# Fitting a Helical Minibinder to a TetR-like Domain

A protein surface that mixes hydrocarbon with charge poses a double problem. A binder must cover the nonpolar side chains, yet any polar group it shields from water needs a new partner. The target here, a TetR-like C-terminal domain-containing protein from Enterococcus, offered such a surface to a three-helix minibinder of 93 residues.

Target sequence: MSAYLRRTQHAKEVNFITLMTVYFKLQKEEAESVILLANAGLTETLITTFETVYSHLIEQGYVKLQRKNNKYTSIFMAGAVISVELRWIQSGMKGTPQEMGKILPVLFNFDK

Starting binder sequence: SDLRKKVDSLVDEAADKIFKKIPGKFDPKQKKRVKRYLRRTLIVMILIFLYFFVEAKKKAKKKKKDGDDDDDDDEEEEEIIEFLEELFEELLQ

The two are predicted to dock like this:
């Protein structure tokens, strides 16, 4: 998979769609965990936990930001991914992982 | 590999925070599956963030055109891309 993605680097939008497609396939296998967390009332805790994790990674320099850190980047990323996934799973996973995998790449319009 | 160890540590910390919110709610099987979910989600979120960051740098570089600063950015970008590929392999395992 990784070597194939590298070979297709000239189709960078395809790489992002492929990544997200694989993610939704894997999360379909873990849908029970998402439902368990949502039923326990822990969805907001999940999102804020990932916000904290992202902020820590940025602070530690694992993403090399020379300029001011955007304090909303972490919550935006956590909220976008988790909210879309949660809605998909709670609605009965209507839509294939391939269809779901196109959502973020298409919405962000990386072809420009 | 330092980031790999950091990711594992962060997943354990995140899981503990979640499980501590409602003590006794999760049996060992559920905790294991939740940790796997958290790891996969964290890795993908890191990958998405890095994709956006790399694309933003490419846009800024395109507008600037030149400079020795571009060479330093190219090395950073290559390190990030190599890390993205390593994380993607890790996600599949």
């Amino acid at each position: 998979m990784s070597a194939y993605l590298r070979r297709t680097q000239h189709a960078k939008e395809v790489n992002f769609i492929t990544l997200m497609t694989v993610y939704f396939k894997l999360q379909k296998e873990e849908a029970e965990s998402v439902i368990l967390l949502a039923n326990a009332g822990l969805t907001e805790t999940l999102i804020t936990t990932f916000e904290t994790v992202y902020s820590h990674l940025i602070e530690q320099g694992y993403v090399k930001l020379q300029r001011k850190n955007n304090k909303y980047t972490s919550i935006f990323m956590a909220g976008a991914v988790i909210s879309v996934e949660l809605r998909w799973i709670q609605s009965g996973m209507k839509g294939t992982p391939q269809e779901m995998g196109k959502i973020l790449p298409v919405l962000f319009n990386f072809d420009k | 590999s330092d980031l790999r160890k950091k990711v594992d540590s962060l997943v354990d910390e995140a899981a503990d925070k979640i499980f501590k919110k409602i003590p006794g709610k999760f049996d060992p099987k559920q905790k294991k599956r939740v940790k796997r979910y958290l790891r996969r989600t964290l890795i993908v979120m890191i990958l998405i963030f890095l994709y956006f960051f790399v694309e933003a740098k490419k846009k800024a570089k395109k507008k600037k055109k030149d400079g020795d600063d571009d060479d330093d950015d190219d090395e950073e970008e290559e390190e990030i891309i190599e890390f993205l590929e390593e994380l993607f392999e890790e996600l599949l395992q």

None of these binders was made or assayed, and all structures and binding effects are computed predictions. Each trial mutated the baseline, meaning the best design so far, and its mutations were carried forward only if predicted binding improved.

## Trial 1: A14R, R40Y, I46M and L47H

Binder R40 lay against target L26 and formed salt bridges with target E29 and E30. A14 grazed target T49, I46 met target Y54 and L57, and L47 touched target L19. This variant was predicted to bind more weakly than the baseline.

R14 gained a hydrogen bond to target T49, while M46 and H47 stayed against target Y54 and L19, respectively. Y40 kept only target L26. Losing a positive charge beside the glutamates plausibly hurt, although no mutation was isolated.

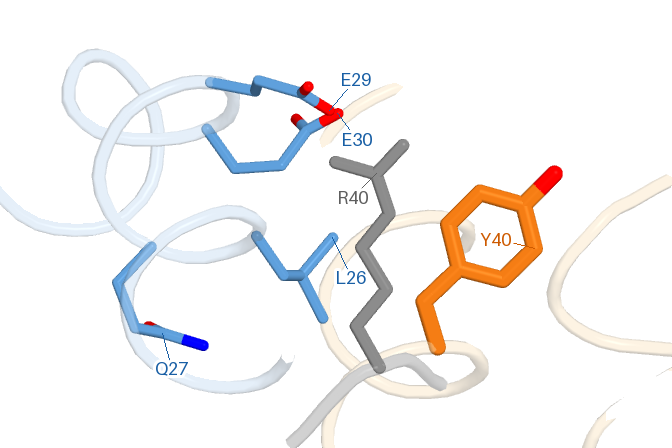
R40Y near target L26, E29 and E30, with the old side chain gray, the new one orange and target residues blue. Only one of the repeated predictions is pictured each time, with dashes for its possible hydrogen bonds; the text goes by what most predictions agree on, which may be fewer bonds.

## Trial 2: Y51W

Binder Y51, in helix 2, rested against target F16. With Y51W in place, predicted binding stayed level. The larger indole ring kept that contact and also reached target N15, but the extra coverage apparently added little to what tyrosine supplied.

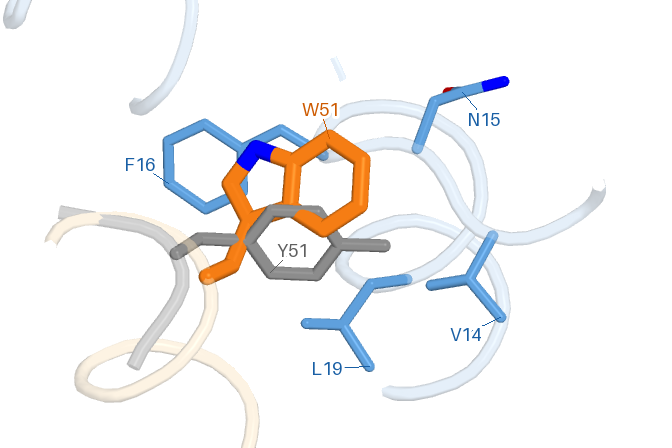
Y51W beside target N15 and F16.

## Trial 3: L10A, L50K, E55G and E89D

Binder L10 nestled among target V53, H56 and L57, and L50 touched target V63. E55 and E89 had no lasting partners on the target. Introduced together, the mutations had no appreciable effect on predicted binding.

The short A10 reached only target V53, and K50, G55 and D89 made no persistent contact. Neither leucine therefore seemed essential, even though both sat in the interface.

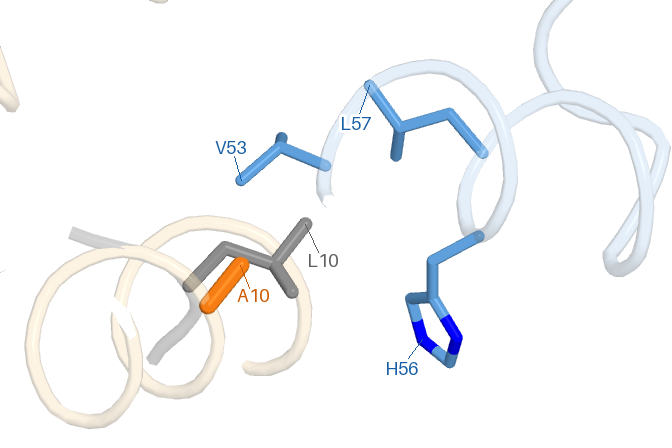
L10A beside target V53, H56 and L57.

## Trial 4: D2P, L3F, F53Y and E55G

Of these binder residues, only F53 consistently engaged the other chain, lying along the target loop at V63, K64 and L65. The binding outlook was computed to be neutral.

Y53 merely brushed target Q66, while F3, near the start of helix 1, found target Y62. The new aromatic contact may have offset the loss at the loop, or both may have mattered little.

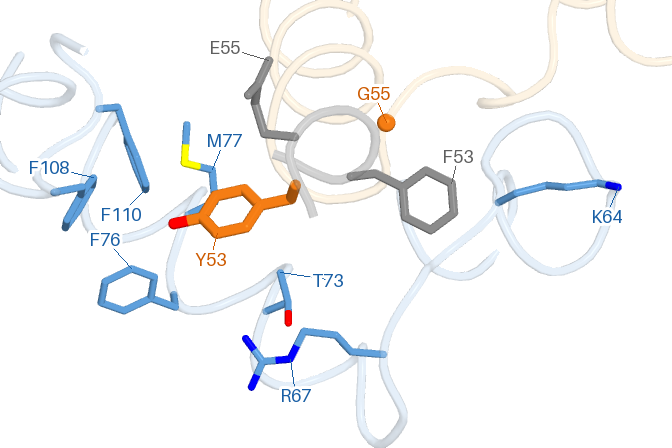
F53Y and E55G with target K64, R67, M77 and F108.

## Trial 5: L10F, F49Y, E79K and E89D

Binder L10 touched target V53, H56 and L57, and F49 touched target Y54, V63 and T73. In helix 3, E79 skimmed target K64 and E89 was unengaged. This variant's predicted binding was on par with the baseline's.

F10 retained target V53 and H56, Y49 met target Y54 and S74, and K79 and D89 held no contact. The new rings seemed to fit without offering an advantage.

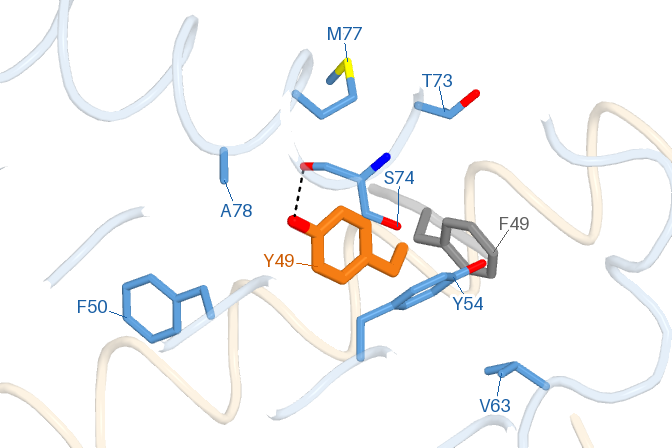
F49Y among target Y54, V63, T73 and S74.

## Trial 6: E76V

Binder E76, in helix 3, leaned against target K64. With valine in its place, modelled binding held steady. V76 only grazed target G61 and Y62, while binder I80 settled against target Y62. The glutamate's contact had also vanished in trials 3 to 5, suggesting that it was dispensable.

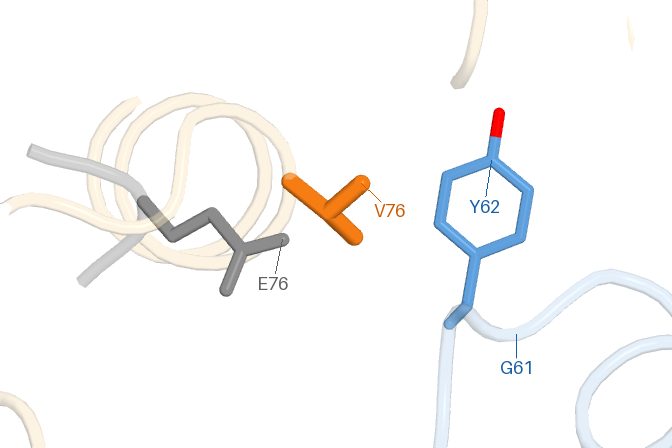
E76V near target G61 and Y62, with the old binder laid onto the new pose.

## Trial 7: K6R, V34I, K57R and E89Q

Binder K6 hydrogen-bonded to target H56 and touched target Y62, while V34 met target L37. K57 and E89 had no regular contact. Introduced into the binder, these mutations improved predicted binding, and all four entered the baseline.

R6 kept target Y62 but lost the hydrogen bond, I34 remained on target L37, and R57 and Q89 stayed free. Elsewhere, binder K17 reached target T49. Isoleucine's extra carbon may have improved the nonpolar fit, but the contacts did not clearly explain the gain, and the credit belonged to the set.

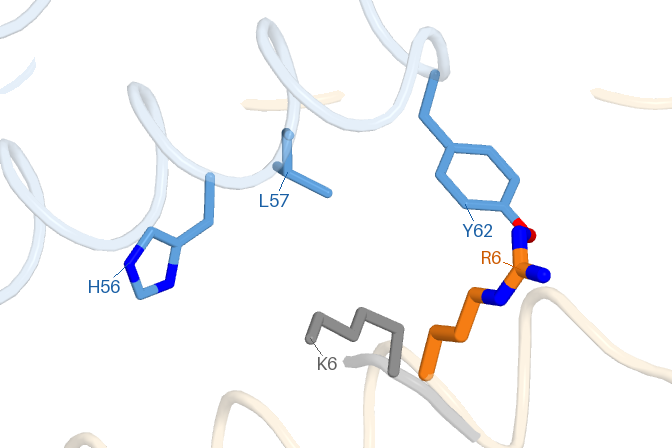
K6R beside target H56, L57 and Y62.

## Trial 8: K17R

In the new baseline, binder K17 extended from helix 1 to target T49. The predicted outlook for K17R was neutral. Arginine kept that contact and added a hydrogen bond to target T52. Such a bond replaces bonds to water, which may explain why it brought no evident benefit.

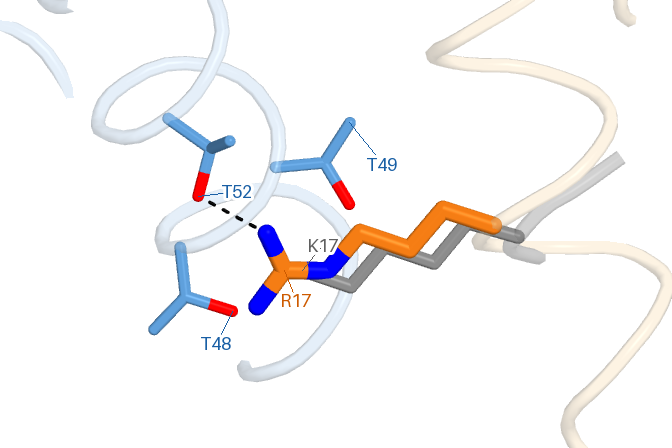
K17R beside target T48, T49 and T52.

## Trial 9: R36Q, L47F, F52Y and V54L

Along helix 2, binder R36 formed a salt bridge with target E30, L47 touched target L19, and F52 met target F16 and F108. V54 had no stable partner. The variant was predicted to bind about as well as the baseline.

Q36 hydrogen-bonded to target E30, F47 kept target L19, Y52 moved to target M77, and L54 remained unengaged. The replacement contacts were probably of similar overall value to the old ones.

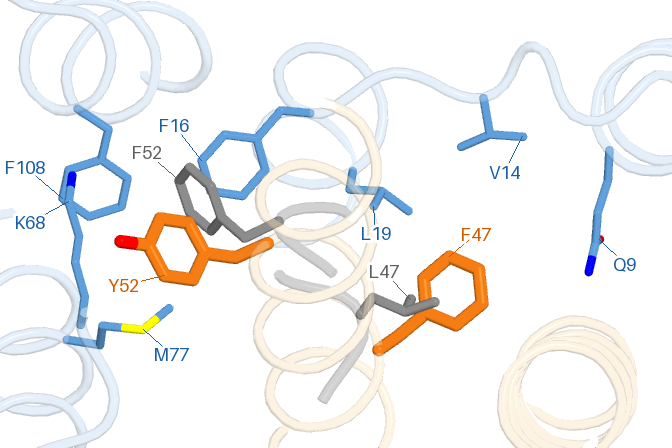
F52Y and L47F with target F16, L19, M77 and F108.

## Trial 10: R36E, Y37R, M45I and Q89I

Binder R36 paired with target E30. Y37 lay among target Q27, E30, S33, V34, L37 and L46 and hydrogen-bonded to target E85. M45 occupied a pocket of target F50, Y54, A78, V81 and I82, whereas Q89 was free. With these mutations in place, predicted binding fell sharply.

No reliable pose emerged, so new contacts could not be assigned. Arginine may have fitted the tyrosine's site poorly, and branched isoleucine may have lacked methionine's flexible reach. E36 could also have repelled target E30, but this trial could not separate the causes.

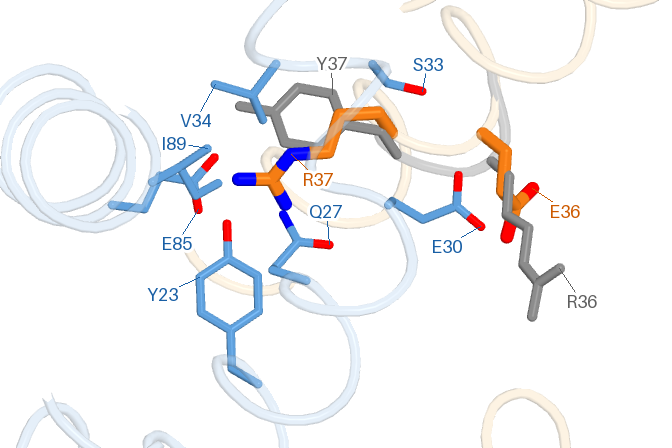
Y37R and R36E near target Q27, E30 and E85, with the variant laid onto the earlier design's pose.

## Trial 11: E77Q

Binder E77, in helix 3, made no sustained contact with the target. Introducing E77Q left predicted binding essentially unchanged. Glutamine found no partner either, so this charge probably mattered little to the interface.

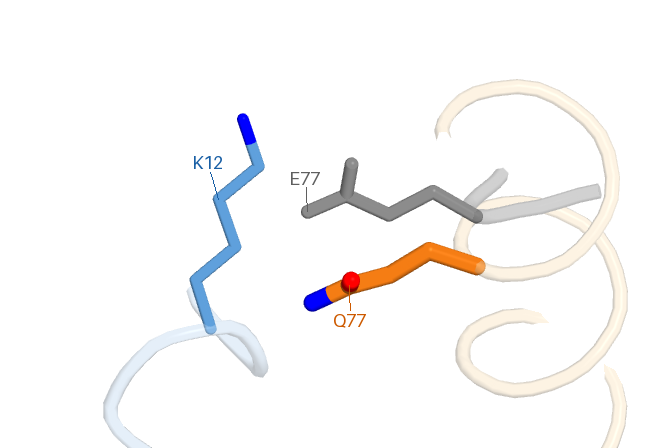
E77Q with target K12.

## Trial 12: K17N

Binder K17 again began against target T49. The computed outlook for asparagine here was neutral. The shorter side chain only brushed target T45 and T49. Since both lengthening and shortening the residue had been tolerated, position 17 appeared to contribute little.

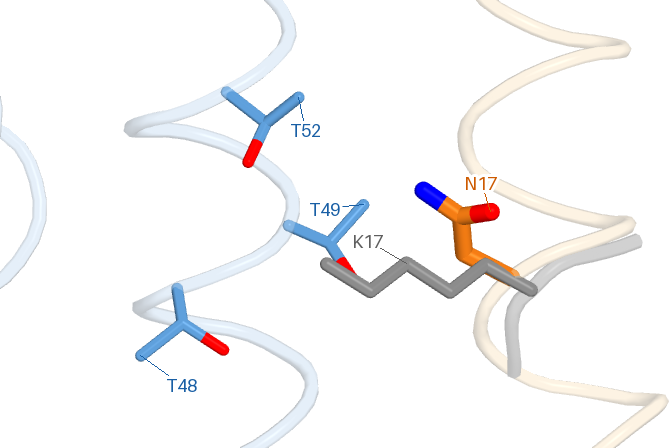
K17N near target T48, T49 and T52.

## Trial 13: A14G, R36E, F52W and E85M

Binder A14 and E85 lightly touched target T49 and L5, respectively. R36 bridged to target E30, and F52 met target F16 and F108. This variant's expected binding roughly matched the baseline's.

W52 lay against target M77, F108 and F110, G14 still grazed target T49, and E36 and M85 held no contact. Binder R33 also lost its salt bridge to target E30. Unless another mutation compensated, charge reversal at position 36 was tolerable, which pointed toward Y37R or M45I as the likelier cause of the loss in trial 10.

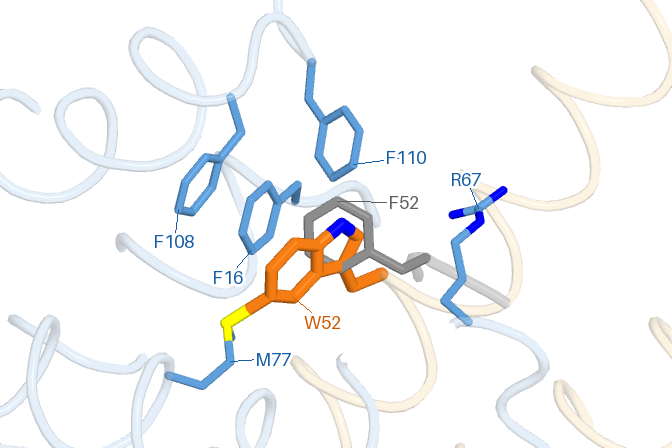
F52W among target F16, M77, F108 and F110.

## Trial 14: E13I, K21R, R36K and I46F

Binder E13 skimmed target H56, K21 lay across target L42 and T45, R36 paired with target E30, and I46 touched target L57. With the four replacements, predicted binding remained level.

I13 had no steady partner, R21 added a hydrogen bond to target T45, K36 preserved the salt bridge, and F46 spanned target Y54 and L57. The last three retained their positive or nonpolar character, which perhaps counted for more than the added contacts.

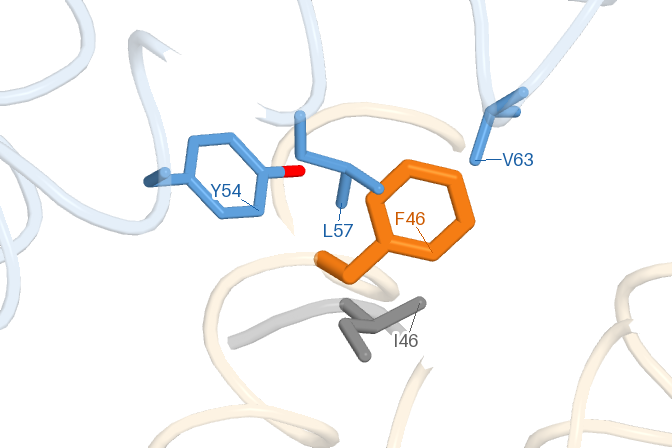
I46F beside target Y54, L57 and V63.

## Trial 15: V54I

Binder V54 sat in helix 2 without consistently touching the target. When introduced, V54I had no notable effect on modelled binding. Isoleucine was equally unengaged, so its extra carbon presumably covered no useful target surface.

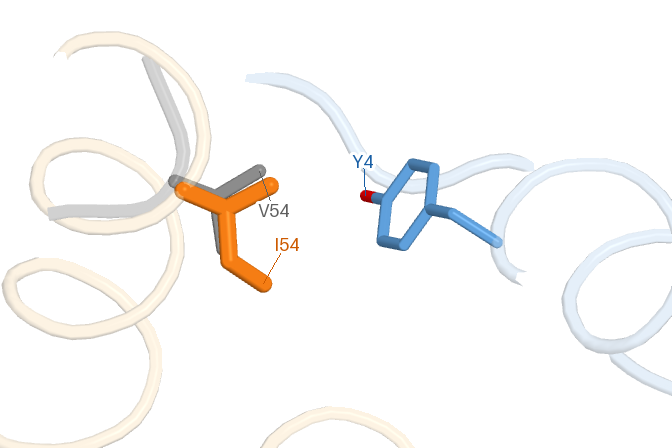
V54I with target Y4, the old binder laid onto the new pose.

## Trial 16: I81S

Binder I81, in helix 3, made glancing contact with target A11. The predicted binding outlook for I81S was neutral. The small, polar serine gave up that contact, which had probably been too slight to matter.

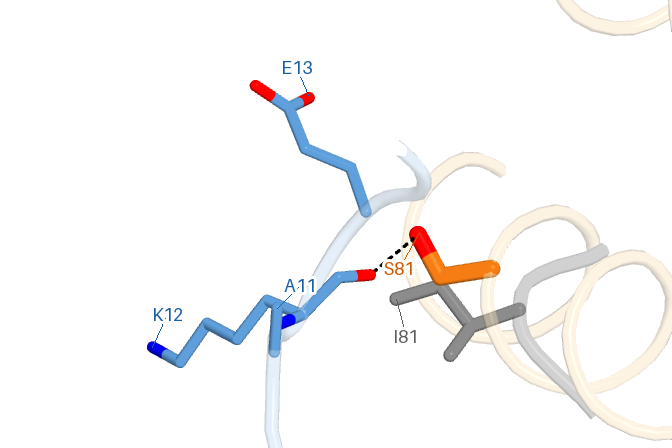
I81S near target A11, K12 and E13.

## Trial 17: F49D

Binder F49, in helix 2, was surrounded by target Y54, V63, L65, T73 and M77. The F49D variant was predicted to bind more strongly than the baseline, and replaced it.

Aspartate kept contact with target V63 and L65, accepted a hydrogen bond from target Y54 and formed a salt bridge with target R67. A site that looked hydrophobic thus held partners for a carboxylate, and these likely repaid the cost of removing water from the charge. Tyrosine, tried here alongside other mutations in trial 5, had made neither polar interaction. Because F49D came alone, the gain could be assigned to it.

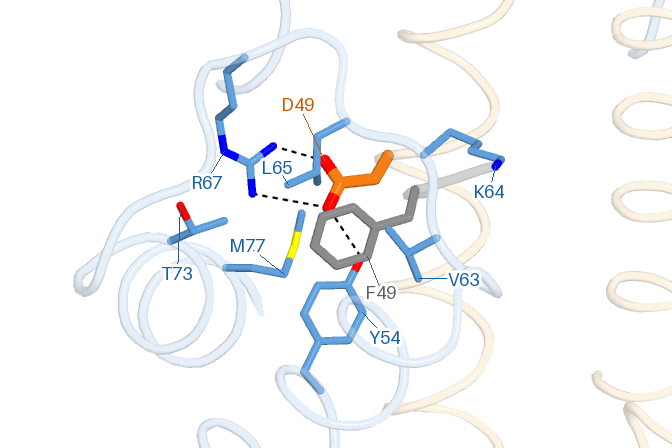
F49D among target Y54, V63, L65 and R67.

## Trial 18: L42S, M45N, K59N and Q89R

Binder L42 touched target F50 and L57, and M45 filled the pocket of target F50, Y54, M77, A78, V81 and I82. K59 formed a salt bridge with target D111, while Q89 was free. With these mutations in place, predicted binding dropped steeply.

The binder shifted on the target. S42 retained target F50, N45 scarcely reached target Y23 and F50, and N59 and R89 held no contact. Placing short polar groups against a nonpolar surface was the likely fault, though the lost salt bridge may have contributed. Both large losses involved M45, but neither trial isolated it.

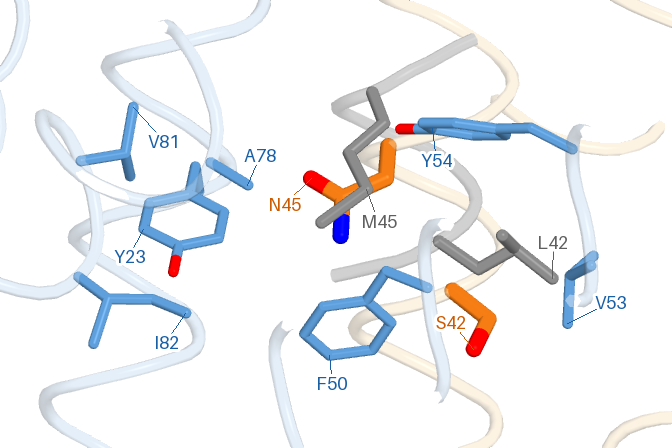
M45N and L42S with target Y23, F50, Y54 and V81.

## The final design

The best design was the one from trial 17, carrying K6R, V34I, F49D, K57R and E89Q. It was predicted to bind far better than the starting binder, with a confidently modelled interface.

Final binder sequence: SDLRKRVDSLVDEAADKIFKKIPGKFDPKQKKRIKRYLRRTLIVMILIDLYFFVEARKKAKKKKKDGDDDDDDDEEEEEIIEFLEELFQELLQ

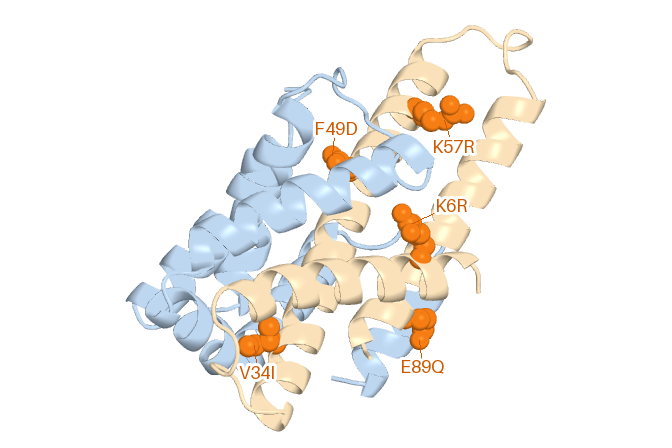
The final complex, with the target pale blue, the binder pale orange and side chains that differ from the start as orange spheres.

## What the target wants from a binder

The predictions favored an interface carried by binder helix 2. Its nonpolar L38, L42, V44, M45 and I48 covered the surface around target M20, F50 and M77, with the long, flexible M45 in the pocket. Binder Y37 supplied both a ring for packing and a hydroxyl for target E85.

Around this core, the models favored well-placed charges: aspartate at binder position 49 for target Y54 and R67, and probably arginine at position 40 for target E30. Binder R6, I34, R57 and Q89 were favored as a group. Positions 10, 17, 36 and 50 to 54, along with several in helix 3, tolerated substitution, and added bulk or hydrogen bonds there brought no predicted gain.

The changes to avoid, each inferred from combined mutations, were replacing Y37 with arginine, shortening or branching M45, making positions 42 and 45 polar, and removing the positive charge at position 40.